Researcher: The target is a peptidase A2 domain-containing protein from Bacillota.

Target sequence: MKIEYREGLLFTSVDLVYQGRRKKINNIVIDTGASETIISSDIVEDLDIFADPNDKIVSYYGVGGSIHNAFVKTIDEIKIGESKIKKAELDFGLIDINGEINGLLGLDILIDTEVIIDLKNMILKF

Starting nanobody, numbered sequentially: QWQLVESGGGLVQAGGSLRLSCTASGFIFIDLDMGWYRQTAGNEREWVAFIDKDGKPTYADSVKGRFTISRDNAKNTVYLQMNSLKPEDTAVYYCAARHLTSFLGVPVWKQYWGQGTPVTVSS

The two are predicted to dock like this:
């Protein structure tokens, strides 16, 4: 599976499945420094993924005290290449902000897929 | 799947005591800082007390000397002992857990919220 190295970041794509709806999400950054995966809530509305009053909530506090809230959903499937994780719990929120990043793929998903990040060949191996 | 489950809230008369508990599951608890916040209708959540992963407590000025935060790492549980309660302490109390992470090399705190437990202090 191909990695795009651009603007100092490693980009890939994921497929999400929610309640029978499927979407490929591009411009996902591979971020081994992130403990958990967050997806832009703007890009998943056509999957009927919206905040609900009963959702679990997390907050992210940046340097300088900025706050970004995210809601948590259990997604039927997240697929990276041929690797699938069923019933994945993911954060959905506003990712700051020039609009070119649709999510950060964190260790929660990367470890569970058992992926090898091959920076020599710019690919994900499973 | 992570959870924070609060208990111990209820109705109490002024001058009384309550002990709140929060059990965390789906975490590496010894890596978490734990805390309590409270919220009244129409207001932002207010920090009440915090206990870091090393067991060092801190308190908001409004509760210092009356409230005690503690943790039991074997039970994945944080406690808030609330003594000498006042009507002003009436709120929904939220357990919070946090750890440091990073996004694109920038350090951030990720904070997880419980669902809250209501506390009412009557005159």
């Amino acid at each position: 599976m191909k990695i795009e190295y651009r603007e100092g970041l490693l980009f890939t794509s994921v497929d999400l499945v929610y309640q029978g709806r499927r979407k490929k999400i591009n411009n996902i950054v591979i971020d081994t420094g992130a403990s958990e995966t967050i997806i832009s809530s703007d890009i998943v509305e056509d999957l009927d993924i919206f905040a609900d009053p009963n959702d679990k909530i997390v907050s992210y506090y940046g340097v300088g005290g900025s706050i970004h809230n995210a809601f948590v959903k259990t997604i039927d499937e997240i697929k990276i290449g041929e690797s699938k994780i069923k019933k994945a719990e993911l954060d959905f929120g506003l990712i700051d902000i020039n609009g070119e990043i649709n999510g950060l793929l964190g260790l929660d998903i990367l470890i569970d897929t058992e992926v090898i990040i091959d920076l020599k060949n710019m690919i994900l191996k499973f | 799947q992570w959870q924070l489950v609060e208990s111990g809230g209820g109705l109490v008369q002024a001058g009384g005591s309550l002990r709140l508990s929060c059990t965390a599951s789906g975490f590496i608890f010894i890596d978490l800082d734990m805390g309590w916040y409270r919220q009244t209708a129409g207001n932002e959540r207010e920090w009440v007390a915090f206990i870091d992963k090393d067991g060092k407590p801190t308190y908001a000025d409004s509760v210092k000397g009356r409230f005690t935060i503690s943790r039991d790492n074997a039970k994945n549980t944080v406690y808030l002992q609330m003594n000498s309660l006042k009507p002003e302490d009436t709120a929904v109390y939220y357990c919070a857990a946090r750890h440091l992470t990073s996004f694109l090399g920038v350090p951030v705190w990720k904070q997880y919220w419980g669902q809250g437990t209501p506390v009412t202090v009557s005159s």

Modeller: All structures and binding outcomes here are computed predictions, with no experiments behind them.

Researcher: The binder's F103, in CDR3, rests against target I38, Y60 and L104. Would F103→L strengthen its grip?

Modeller: No, predicted binding stays roughly where it was. Leucine loses target I38 but keeps the other two, so an aromatic ring seems dispensable. The starting design remains the parent sequence.

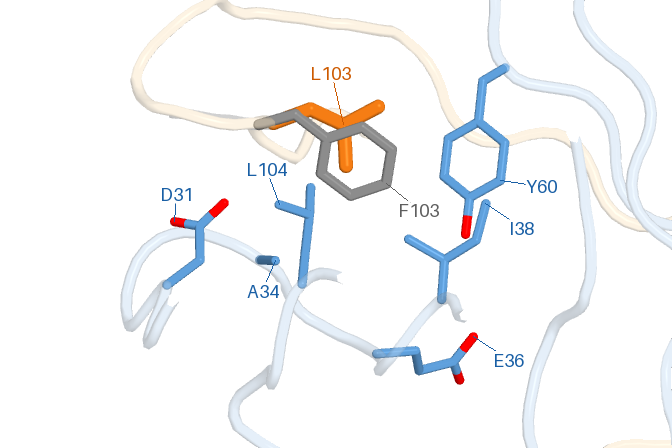
F103→L near target I38, Y60 and L104, with the old side chain gray, the new one orange and target residues blue. The close-ups each come from a single predicted structure, whose polar contacts are dashed; the discussion ignores those that don't recur across predictions.

Researcher: In CDR3, T101 hydrogen-bonds to target G33 and S35, and S102 to G33. Where does T101→Q + S102→G stand?

Modeller: Level with the parent sequence in predicted binding. Glutamine still bonds to target S35, and glycine keeps a backbone bond to G33, which may be enough to hold the loop.

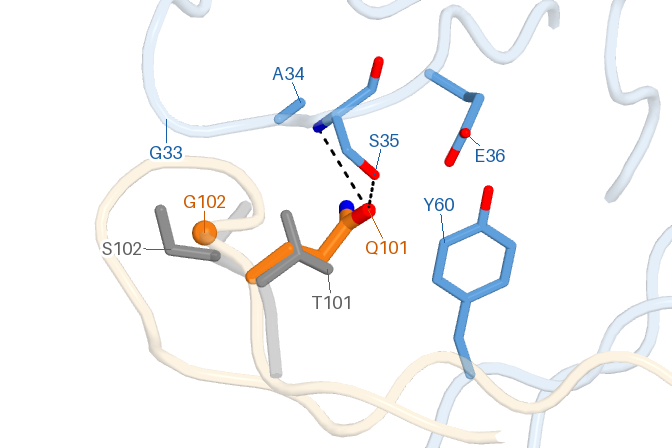
T101→Q + S102→G beside target G33, A34 and S35.

Researcher: Binder L104 touches target V29 and L104, and its backbone bonds to D31. How does L104→Y change binding?

Modeller: It erodes predicted binding, although tyrosine keeps those contacts and adds target I101. Its hydroxyl may sit poorly in this hydrophobic patch.

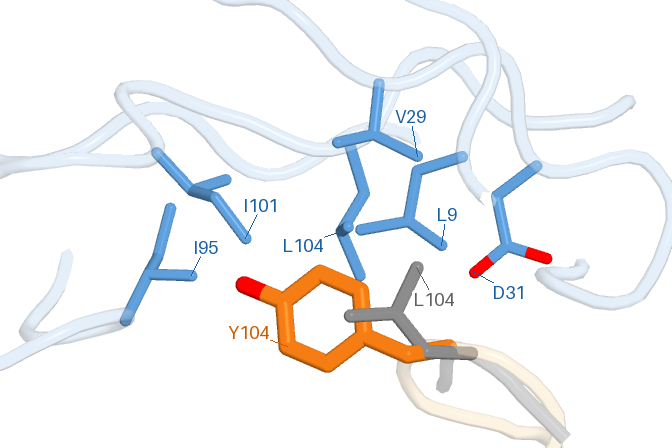
L104→Y among target V29, D31, I101 and L104.

Researcher: CDR3's Y112 lies against target E36 and V58 and hydrogen-bonds to E36. Would Y112→N tighten the grip?

Modeller: No, modelled binding is about the same. Asparagine keeps only target V58, while binder H99 gains a bond to target S35. The tyrosine's hydrogen bond appears expendable.

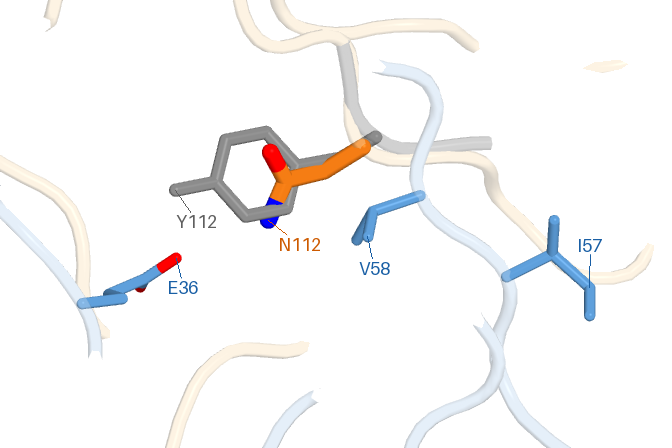
Y112→N beside target E36 and V58.

Researcher: Binder S102 bonds to target G33, and binder F103 contacts target I38, Y60 and L104. Where does S102→T + F103→Y place?

Modeller: Behind the parent sequence, as predicted by the models. The mutant adds bonds to the target backbone at A34 and L94, but binder T101 loses one to target S35. Burying tyrosine's hydroxyl may be costly, though either mutation could be responsible.

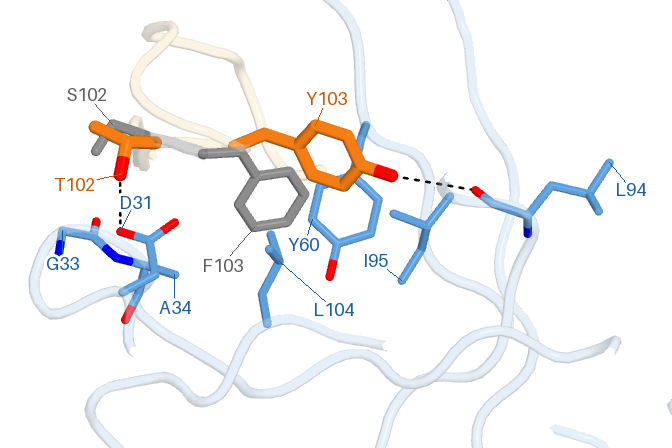
S102→T + F103→Y near target G33, A34, Y60 and L94.

Researcher: Binder L104 meets target V29, D31 and L104, while binder Y112 meets target E36 and V58. What does L104→F + Y112→F do?

Modeller: It leaves predicted binding as is. F104 keeps leucine's contacts and adds a backbone bond to target G33, while F112 retains only target V58. A larger nonpolar residue seems tolerable at 104, at least in this pairing.

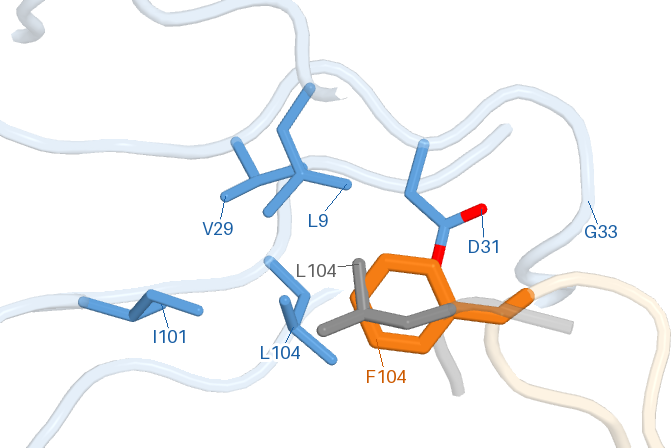
L104→F among target V29, D31, G33 and L104.

Researcher: Binder F103 sits against target I38, Y60 and L104, and binder Q111, also in CDR3, bonds to target S59 and Y61. Would F103→S + Q111→R strengthen the hold?

Modeller: No, the predicted grip is far weaker. The mutant cannot be placed reliably, so its contacts are unknown. Losing hydrophobic bulk at 103 is a plausible cause, but the arginine may contribute.

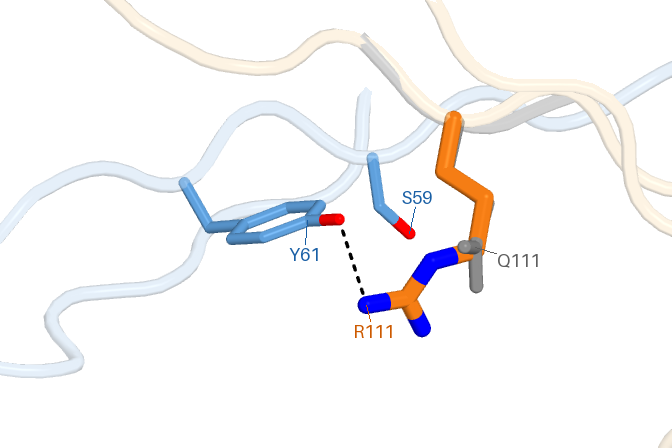
Q111→R beside target S59 and Y61.

Researcher: Binder T101 bonds to target G33 and S35, while CDR3's V106 only grazes target V63. Where does T101→D + V106→S stand?

Modeller: Ahead in predicted binding, so it becomes the parent sequence. Aspartate fits against target S35 and bonds to its backbone and side chain, while serine makes no lasting contact. A carboxylate suits those hydrogen-bond donors, but this mutant cannot separate the two mutations.

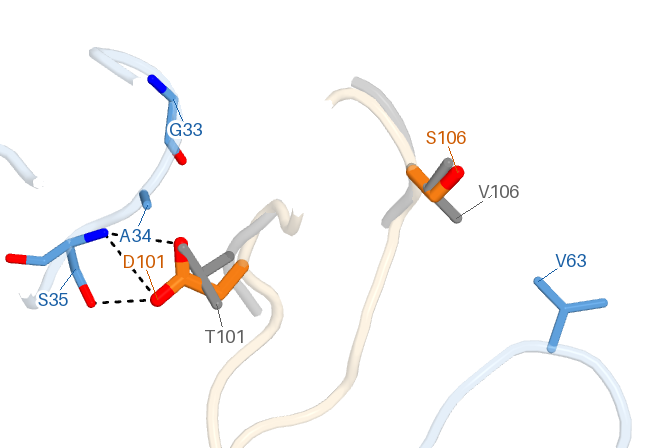
T101→D + V106→S with target G33, S35 and V63.

Researcher: Binder F103 now touches target Y60, I95 and L104. Explain briefly how F103→M changes binding.

Modeller: It boosts predicted binding and is carried forward. Methionine keeps target Y60 and L104, and binder V108 gains contact with target Y60. A flexible nonpolar chain may fit better here than a ring or branched leucine.

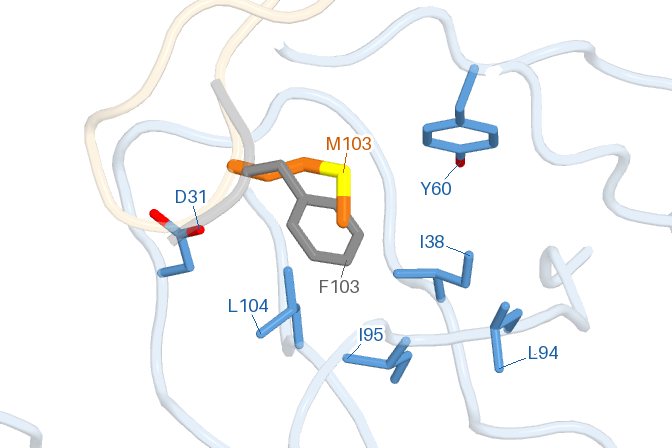
F103→M near target Y60, I95 and L104.

Researcher: Binder D101 nestles against target S35 and bonds to it. Would D101→Q improve the grip?

Modeller: No, it weakens the modelled grip. Glutamine keeps the bonds to target S35 but loses the close packing, and binder V108 loses target Y61. Despite new bonds elsewhere, the short carboxylate seems the better match.

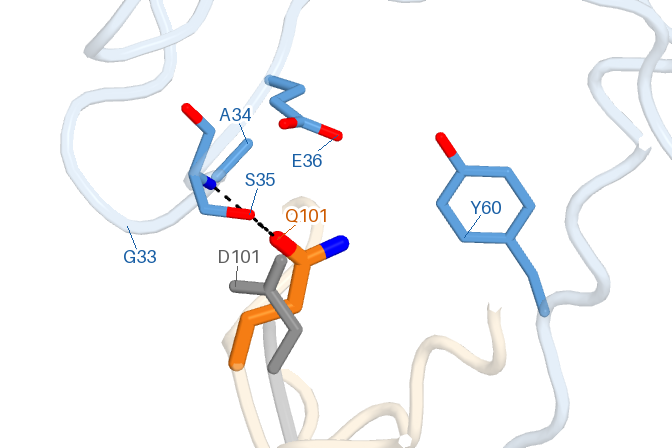
D101→Q beside target G33, S35 and E36.

Researcher: CDR3's H99 only brushes target S35. Where does H99→R stand against the parent sequence?

Modeller: Ahead in the predictions, and the mutation is kept. Arginine forms a salt bridge with target E36, probably because it has the reach and steady positive charge that histidine lacks.

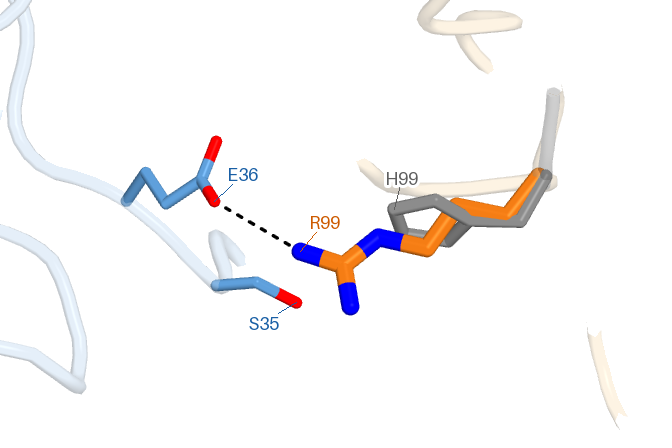
H99→R beside target S35 and E36.

Researcher: With binder D101 still holding target S35, what does the reversion D101→T do?

Modeller: It erodes expected binding. Threonine bonds to target S35 without packing against it, and binder V108 loses target Y60. Because binder S106 stays, this shows that aspartate itself helps in the current parent sequence.

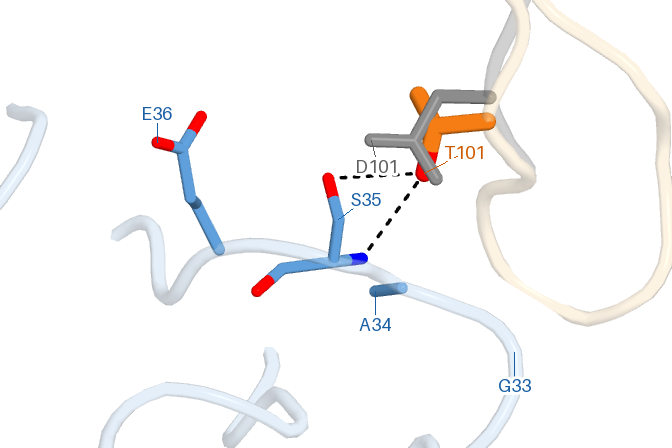
D101→T near target G33, A34 and S35.

Researcher: Binder L104 leans on target V29 and L104, with its backbone bonded to D31. Would L104→S strengthen binding?

Modeller: No, predicted binding falls sharply. Only the backbone bond survives, and binder D101 loses its packing against target S35. Serine is probably too small and polar for the patch.

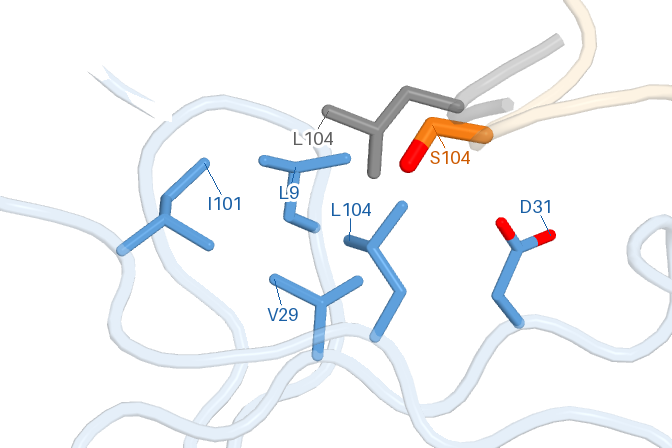
L104→S among target V29, D31 and L104.

Researcher: Where does L104→K stand, replacing that same leucine against target V29 and L104?

Modeller: Behind the parent sequence in computed binding. Lysine reaches target L9, I101 and L104 but loses V29. Its carbon chain may supply some packing, while its charge likely suits these neighbors poorly.

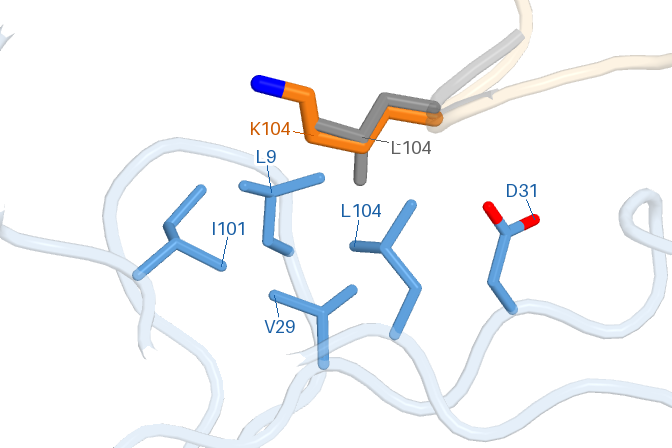
L104→K among target L9, V29, I101 and L104.

Researcher: And how does L104→N change binding at that leucine's contact with target V29 and L104?

Modeller: It erodes predicted binding severely. Asparagine keeps target L104 and the backbone bond to D31 but loses V29, and binder D101 again loses its packing. Asparagine is near leucine in size, which points to polarity as the problem.

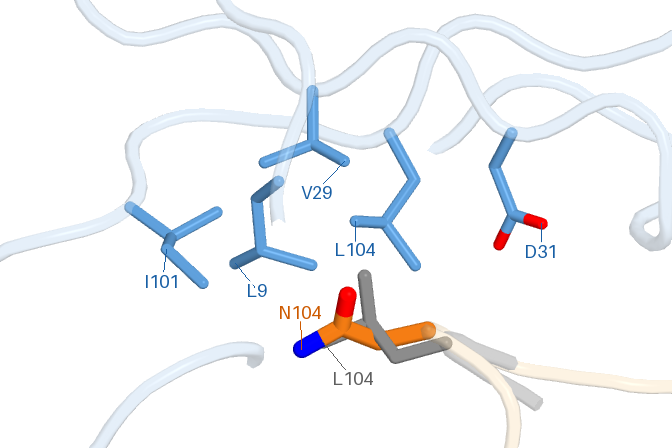
L104→N near target V29, D31 and L104.

Researcher: Binder D101 bonds to both the backbone and side chain of target S35. Would D101→N give a firmer grip?

Modeller: No, the modelled grip is much weaker. Asparagine keeps only the side-chain bond. The loop gains backbone bonds elsewhere, but binder L104 loses target V29 and binder V108 loses target Y60 and Y61. Swapping a charged acceptor oxygen for a donor group may shift the loop.

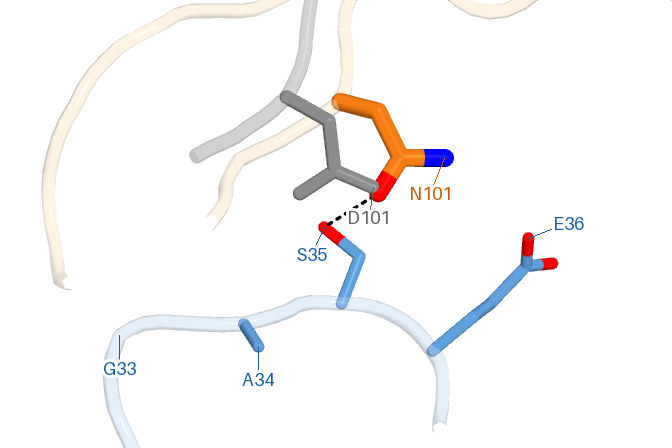
D101→N beside target G33, A34 and S35.

Researcher: Binder L104 covers target V29 and L104, and CDR3's P107 rests on target V63. Where does L104→G + P107→N land?

Modeller: Behind the parent sequence in predicted binding. Glycine keeps just the backbone bond to target D31, and asparagine hardly reaches V63. Lost packing at either site could be responsible. The contacts don't explain why this costs less than serine or asparagine at 104.

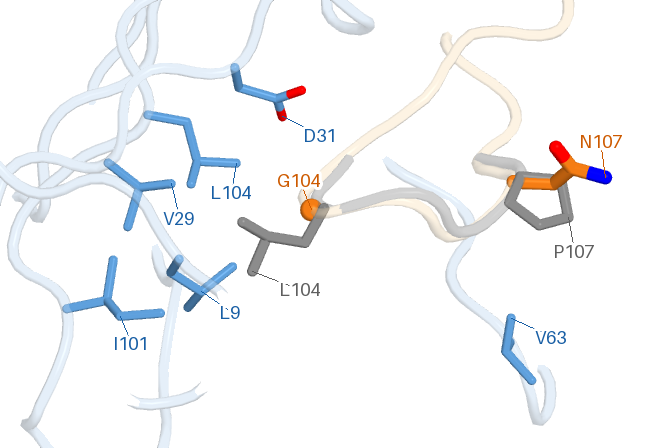
L104→G + P107→N with target V29, D31, V63 and L104.

Researcher: Which design is best overall?

Modeller: The one carrying H99→R + T101→D + F103→M + V106→S. It is predicted to bind far better than the start, with a confidently modelled interface.

Its sequence: QWQLVESGGGLVQAGGSLRLSCTASGFIFIDLDMGWYRQTAGNEREWVAFIDKDGKPTYADSVKGRFTISRDNAKNTVYLQMNSLKPEDTAVYYCAARRLDSMLGSPVWKQYWGQGTPVTVSS

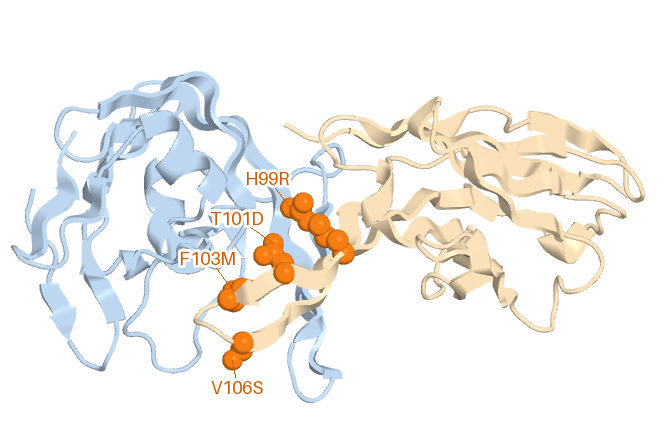
The whole final complex, with the target pale blue, the binder pale orange and side chains that differ from the start as orange spheres.

Researcher: What does this target want from a binder?

Modeller: The predictions favor a CDR3 with arginine at 99 to pair with target E36, aspartate at 101 to hold target S35, and methionine at 103 against target Y60 and L104. Binder position 104 does best with a sizeable nonpolar residue, such as leucine, over target V29 and L104.

Further along, binder W109, Q111 and framework W113 pair backbone to backbone with the target strand at Y61, S59 and I57. Binder K110 adds another salt bridge to target E36, and framework W2 rests on target K56 and V58. These contacts persist from start to finish, though none is tested alone. Binder 112 appears tolerant, and serine at 106 has no demonstrated benefit of its own.

The predictions disfavor polar or charged residues at binder 104, and threonine, glutamine or especially asparagine in place of D101. Serine or tyrosine at 103 and glycine at 104 also look risky, though that evidence comes only from double mutants.